The target is an acylphosphatase from Actinomycetes, a small enzyme that hydrolyses acyl phosphates. The site was mainly a face of its β-sheet, plus a little adjoining loop, and the binder was a 116-residue nanobody. All structures and outcomes here came from computation, so they may not reflect real binding.

Target sequence: MSTRLTAWVHGQVQGVGFRWWTYSQAKELGLAGSATNLADGRVCVVAEGPQQACEELLERLSGQDPTRPGQVDSVIERWSEPKGVRGFSTQ

Starting nanobody: QVQLQESGGGLVQPGGSLRLSCAASGDTSSISMMGWYRQSPGKQRELVATILDNGNAFHVYSVKGRFTISRENAKNAWYLQMNSLKPEDTGVYYCHAQDEATILSWGQGTQVTVSS

Folding the sequences together gives this model.
């Protein structure tokens, strides 16, 4: 059923359009959540929705994708219970 | 509220080792990520390593292969094993606790000095 993915993305991912790209992927997959710039240069991505859609988003964040802006060096992820968020925001 | 206490800093020669410890107390139920930052003289505080409550860890490139973060779930504690220390590693090391994008707490810092 529904799940919550939290992914911390390290690399050259701030100021390059990465959060907007992530928003577009989440919207395509029907996921709620957020993409937030952290002060240390990482982006924290939260996604809630069907597990298969969250897994697809994780694959898009961590795999090879020529349309993804910036450079992703590492992604670490955590799975948890959904909190009932609506919409997808960038911060 | 989460309180964090570091220990294990000190003075060491290049090539030496230190082990930093961080113990968390208070309401630790929200902590999803723990880690270490450092601040060298004249520089901003920078990420060194993080570990999730599930054990997944990340180390920044400059310390990968030399430093290892680990955690002990039963004690609400995490550690930074620092091997092959270099003068560039000198600084104040802060442990931190975090939930997703939100910093919950910082330790007060422990000094690590690597003499050249």
């Amino acid at each position: 059923m529904s799940t919550r993915l939290t992914a911390w993305v390290h690399g050259q991912v701030q100021g390059v359009g990465f959060r907007w790209w992530t928003y577009s992927q989440a919207k395509e997959l029907g996921l709620a959540g957020s993409a937030t710039n952290l002060a240390d240069g990482r982006v924290c991505v939260v996604a809630e929705g069907p597990q298969q859609a969250c897994e697809e988003l994780l694959e898009r964040l961590s795999g090879q994708d020529p349309t993804r802006p910036g450079q992703v060096d590492s992604v670490i992820e955590r799975w948890s219970e959904p909190k009932g968020v609506r919409g997808f925001s960038t911060q | 509220q989460v309180q964090l206490q570091e220990s294990g800093g000190g003075l060491v020669q290049p090539g030496g080792s230190l082990r930093l410890s961080c113990a968390a107390s208070g309401d630790t139920s929200s902590i999803s990520m723990m880690g270490w930052y450092r601040q060298s003289p004249g520089k901003q505080r920078e990420l060194v390593a993080t570990i999730l409550d599930n054990g997944n860890a990340f180390h920044v490139y400059s310390v990968k292969g030399r430093f290892t973060i680990s955690r002990e779930n039963a004690k609400n504690a995490w550690y930074l094993q620092m091997n092959s220390l270099k003068p560039e590693d000198t600084g104040v090391y802060y442990c931190h606790a975090q939930d997703e994008a939100t910093i919950l707490s910082w330790g007060q810092g422990t000094q690590v000095t690597v003499s050249s």

Numbering runs sequentially along each chain rather than following an antibody scheme. At the start, the binder's CDR1 lay against target Trp8 and Arg78, and its CDR2 spread across Trp8, His10 and the strand from Ser74 to Arg78. CDR3 reached target Arg4, Thr6, Trp8, Thr36, Arg42 and Cys44, while the framework met Asp40 and Arg42. Each step mutated the best design so far, which I'll call the parent, and all mutations were in the binder.

Against the starting design, Ser32Asp + Leu52Tyr + Phe58Val was predicted to leave a far poorer binder. In CDR1, Asp32 added a salt bridge to target Arg78 and packing on Trp8. In CDR2, Tyr52 gained hydrogen bonds to target His10 and Arg42, while the smaller Val58 no longer reached Ser74. Around target Arg42, binder Met33 made contact, but Leu47 and Gln98 let go. The new polar contacts evidently did not pay for what was disturbed, though no single mutation could be blamed.

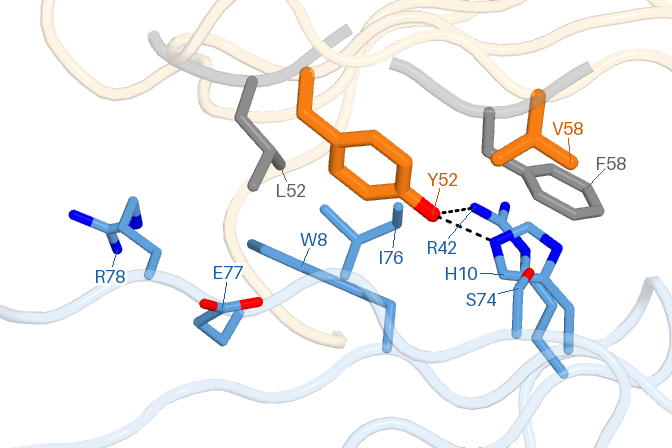
Leu52Tyr and Phe58Val near target Trp8, His10, Arg42 and Ile76, with old side chains in gray, new ones in orange and target residues in blue. Only one of the repeated predictions is pictured each time, with dashes for its possible hydrogen bonds; the description keeps to bonds found in a majority of the models.

With Asn56Arg, predicted engagement of the target intensified. Asn56 in CDR2 had only grazed target Ile76 and Glu77, whereas arginine packed on Ile76 and formed a salt bridge with Glu77. Its long aliphatic stem and charged tip plausibly suited a hydrophobic residue next to an acidic one. Binder Phe58 lost its contact with target Ser74, but the variant still became the parent.

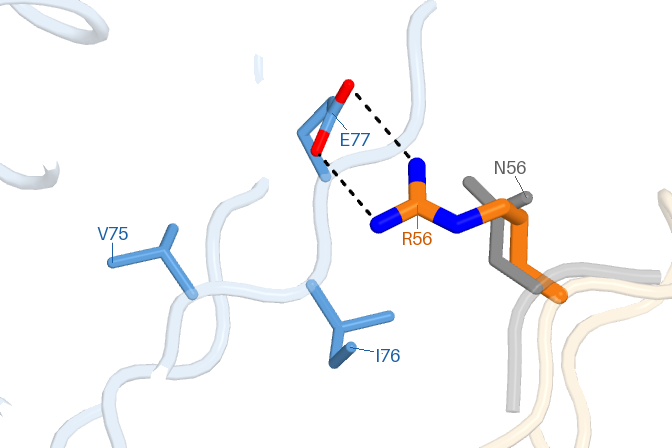
Asn56Arg beside target Val75, Ile76 and Glu77.

Ser32Gly + Phe58Val + Asp99Pro was expected to weaken the complex greatly. The model could not place this variant reliably, so there were no new contacts to read. In the parent, Ser32 had rested on target Arg78, Phe58 had covered His10 and Ile76, and Asp99 in CDR3 had just brushed Lys83. Lost packing or altered loop flexibility could each have contributed.

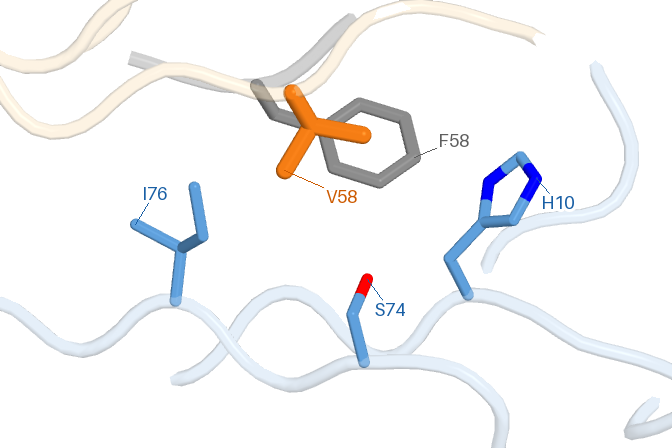
Phe58Val with target His10, Ser74 and Ile76.

Relative to the parent, Phe58Leu made the nanobody a much poorer predicted binder. Leucine still touched target His10 and Ile76, so the contacts alone did not explain the drop. My inference is that a broad, flat ring covered this patch in a way that a branched aliphatic side chain could not.

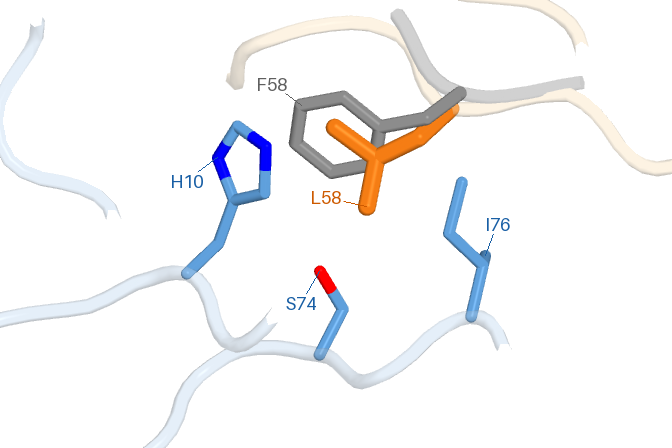
Phe58Leu against target His10, Ser74 and Ile76.

As for Ser32Gly + Arg56Gly + Phe58Val, predicted binding went down sharply. Gly32 hardly reached target Arg78, and Gly56 gave up the Glu77 salt bridge and most of the contact with Ile76. Val58 stayed on target His10 and Ile76. Binder Asn54 picked up a hydrogen bond to the backbone of target Glu77, apparently little compensation for stripping away so much side chain.

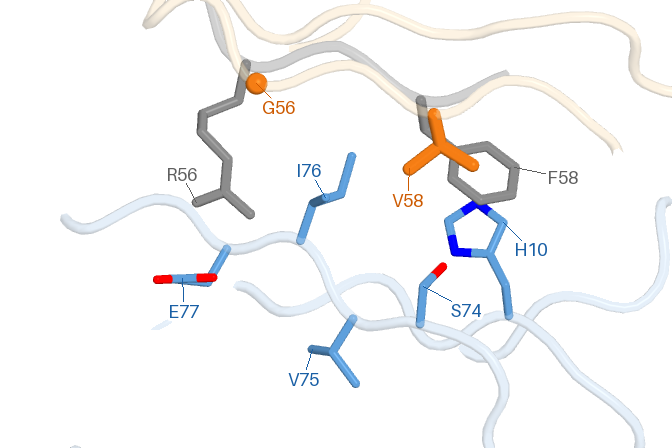
Phe58Val and Arg56Gly with target His10, Ser74, Ile76 and Glu77.

Compared with the parent, Phe58Trp was predicted to give a better binder. Tryptophan kept the packing on target His10 and Ile76 and added a hydrogen bond to Ser74, while binder Arg56 gained one to the backbone of target Val75. An indole offers a wider aromatic face and an NH donor, which probably suited this partly polar patch. Trp58 was carried forward alongside Arg56.

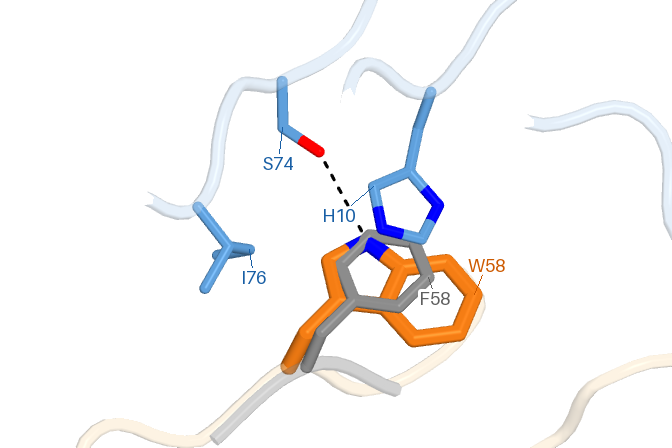
Phe58Trp next to target His10, Ser74 and Ile76.

Modelled engagement of the target grew stronger with Ser32Ile + Asp99Lys + Ile103Pro. Where Ser32 had met only target Arg78, Ile32 also packed on Trp8. In CDR3, Lys99 lost aspartate's faint contact with target Lys83, and position 103 had no lasting target contact before or after. Binder Glu100 gained packing on target Trp8, while Arg56 lost its bond to Val75. Better burial of Trp8 is a tempting explanation, but the CDR3 mutations could have helped through charge or loop shape. All three went into the new parent.

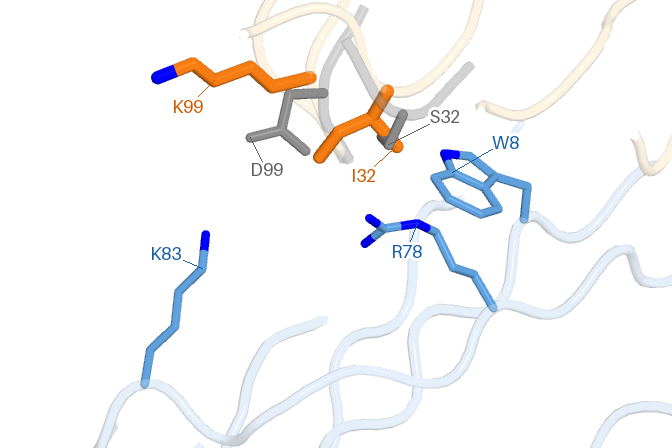
Ser32Ile and Asp99Lys with target Trp8, Arg78 and Lys83.

Arg56Tyr was expected to leave the complex about as strong as before. Tyrosine kept the packing on target Ile76 but gave up the salt bridge with Glu77. That suggests the charge pair was dispensable, provided a large side chain still covered Ile76. With no clear gain, the parent kept Arg56.

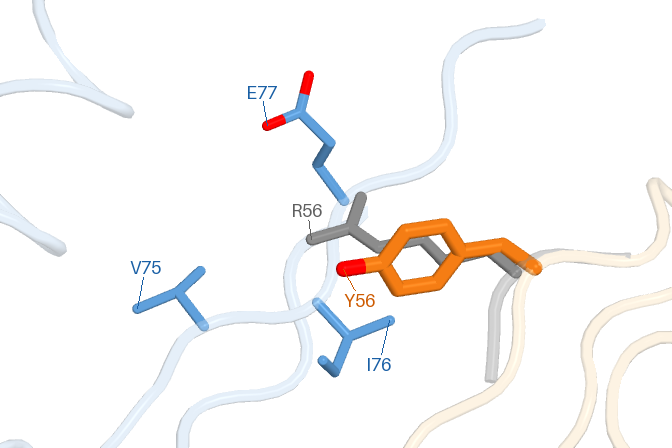
Arg56Tyr alongside target Val75, Ile76 and Glu77.

Next to the parent, Glu100Tyr made for a far poorer binder in the prediction, and no dependable binding pose emerged. Glu100 in CDR3 had formed a salt bridge with target Arg4, hydrogen-bonded to Thr6, packed on Thr6 and Trp8, and bonded to Trp8 through its backbone. A bulky neutral ring could not replace the charge pair and may also have crowded the spot, which points to this glutamate as an anchor.

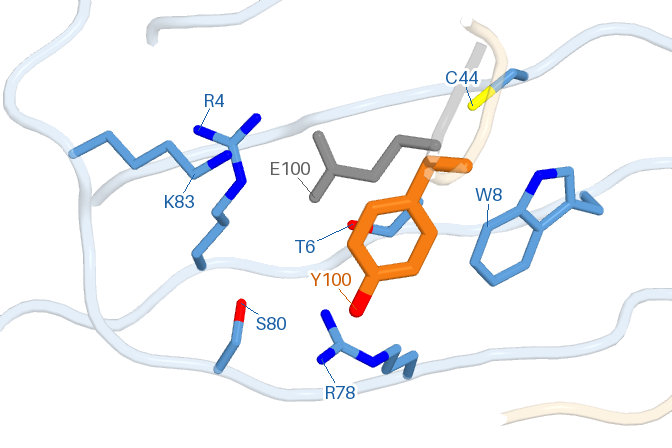
Glu100Tyr laid onto the parent's pose, with target Arg4, Thr6, Trp8 and Arg78.

For Asp53Glu, predicted binding essentially stayed put. This CDR2 residue retained its salt bridge with target Arg78, and the longer glutamate added some packing against it. Arginine is flexible and could presumably meet a carboxylate at either length. Asp53 stayed in the parent.

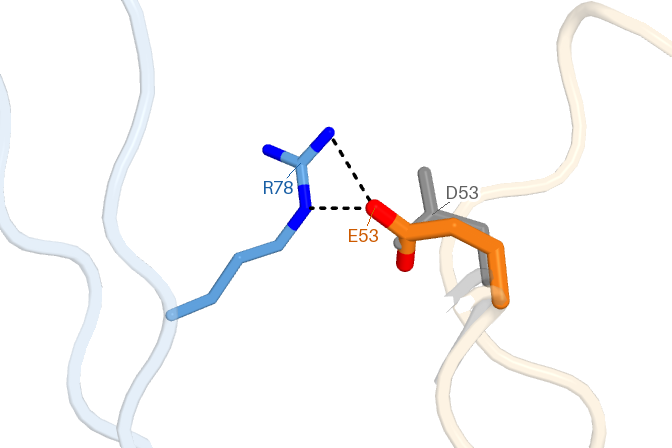
Asp53Glu facing target Arg78.

Against the parent, Asn54Ser + Trp58Tyr + Gln98Asn was predicted to produce a much weaker binder. Ser54 lost asparagine's glancing contact with target Arg78. Tyr58 packed on target His10, Ser74 and Ile76, but without the hydrogen bond to Ser74. In CDR3, the shorter Asn98 no longer hydrogen-bonded to target Arg42. Either lost bond might have mattered, so this step could not rule out tyrosine at 58.

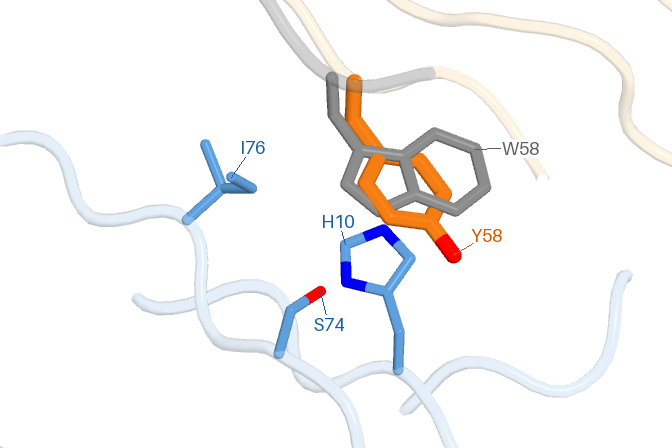
Trp58Tyr over target His10, Ser74 and Ile76.

Predicted engagement of the target waned with Ile32Pro. Proline still met target Arg78 but left Trp8, and binder Glu100 lost its packing on Trp8 too. New hydrogen bonds, from binder Tyr37 to target Arg42 and from binder Arg56 to the backbone of target Val75, did not make up the difference. This supported the value of covering Trp8, although proline may also have constrained CDR1.

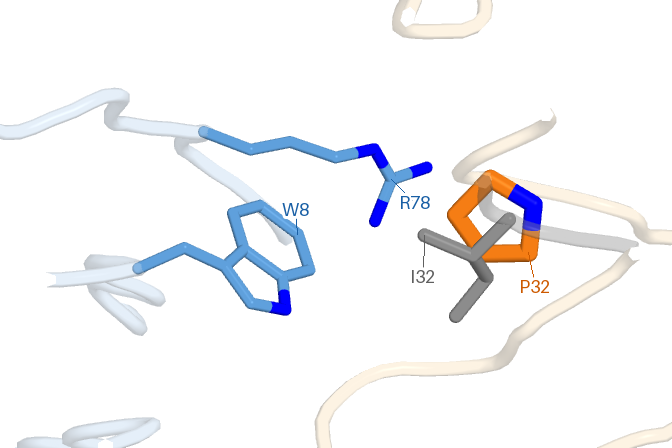
Ile32Pro near target Trp8 and Arg78.

Trp58Val was expected to weaken the complex severely. Valine held on to target Ile76 but lost both the His10 packing and the Ser74 hydrogen bond. Here valine was tested alone, and it agreed with the leucine result in suggesting that this position needed a large ring. It also made Val58 a likely contributor to the earlier combined losses.

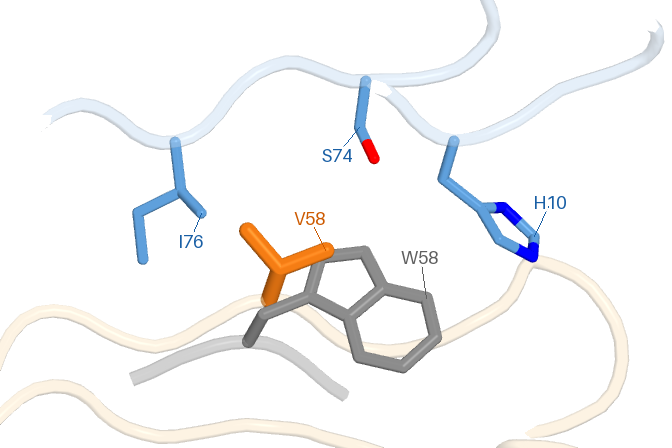
Trp58Val with target His10, Ser74 and Ile76.

Relative to the parent, Ala101Lys gave a roughly equivalent predicted binder. This CDR3 position still packed on target Thr36 and Cys44, and lysine added hydrogen bonds to Ser34, Thr36 and Gln91. Binder Leu52 also gained contact with target Arg78. The extra bonds may only have repaid the cost of desolvating and ordering a flexible, charged side chain. Ala101 was retained.

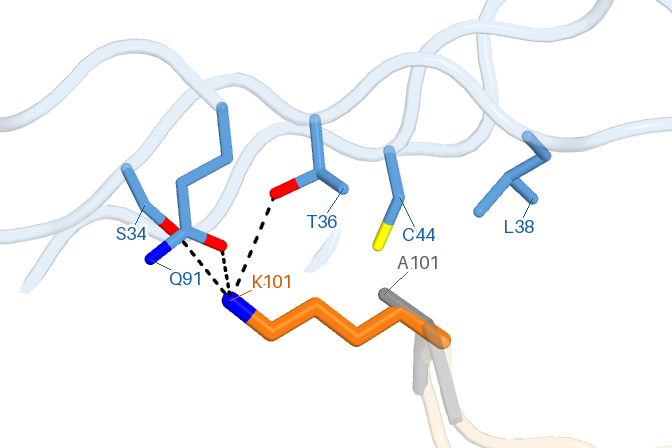
Ala101Lys among target Ser34, Thr36, Cys44 and Gln91.

With Thr50Val + Asp53Tyr + Arg56Thr, all in CDR2, computed binding fell steeply. Thr50 had skimmed target Arg42, and Val50 made similarly light contact with His10, Arg42 and Ile76. Tyr53 lost the salt bridge to target Arg78 and found no stable partner, while Thr56 stayed on Ile76 but lost Glu77. Binder Met33 reached target Ile76 and binder Glu100 paired with Arg78, without rescuing the design. Since Arg56Tyr had shed the Glu77 bridge harmlessly, I would suspect the lost acid at 53 or the reduced bulk at 56, but neither was isolated.

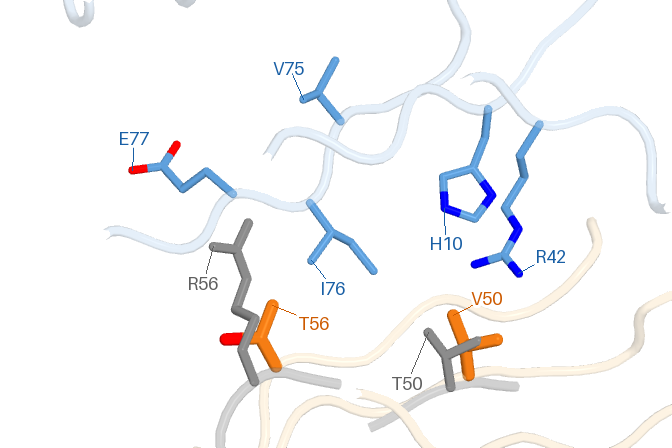
Arg56Thr and Thr50Val with target His10, Arg42, Ile76 and Glu77.

Set against the parent, Ile32Asp + Ala57Ser + Glu100Leu was predicted to leave a far worse binder, with no trustworthy pose. The mutations replaced the isoleucine on target Trp8 and Arg78, a CDR2 alanine at the fringe of Ile76, and the glutamate that held Arg4 and Thr6. The result resembled Glu100Tyr, so losing that carboxylate may have been enough, though the other mutations could have contributed.

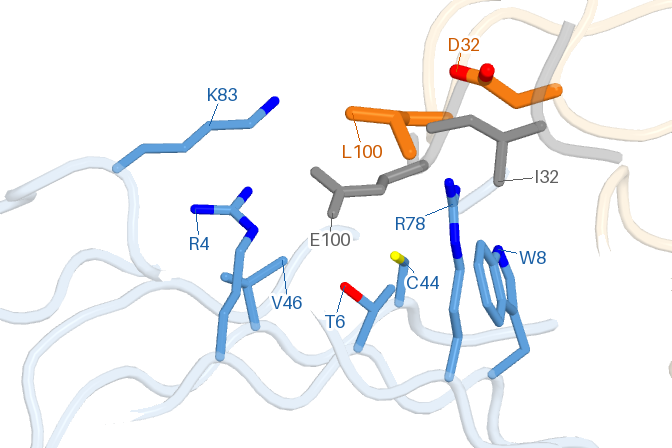
Glu100Leu and Ile32Asp with target Arg4, Thr6, Trp8 and Arg78.

The best design overall therefore carried Ser32Ile + Asn56Arg + Phe58Trp + Asp99Lys + Ile103Pro. It was predicted to bind far better than the starting nanobody, with a confidently modelled interface.

Its sequence: QVQLQESGGGLVQPGGSLRLSCAASGDTSSIIMMGWYRQSPGKQRELVATILDNGRAWHVYSVKGRFTISRENAKNAWYLQMNSLKPEDTGVYYCHAQKEATPLSWGQGTQVTVSS

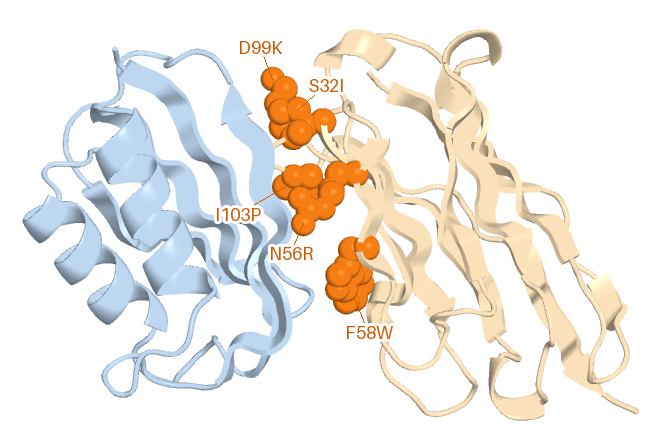
The whole final complex, with the target in pale blue, the binder in pale orange and the side chains that differ from the start as orange spheres.

For this target, the predictions favored a large aromatic at binder position 58 over target His10 and Ile76, ideally tryptophan with its bond to Ser74, and glutamate at 100 facing target Arg4 and Thr6. They also favored hydrophobic cover for target Trp8, supplied by binder Ile32 together with Met33 and Leu52. Position 56 did well with a large side chain on target Ile76, either arginine or tyrosine. Either acid served at 53 opposite target Arg78, and 101 accepted alanine or lysine. Binder Tyr37 on target Asp40, and Leu47 and Gln98 on Arg42, completed the interface, although none was tested alone.

The predictions argued against leucine or valine at 58, swapping Glu100 for a neutral, bulky residue, and proline at 32. Extra hydrogen bonds or salt bridges were no guarantee of better predicted binding, and the favored designs were those that kept the target's Trp8, His10 and Ile76 covered while preserving the charge pair with Arg4.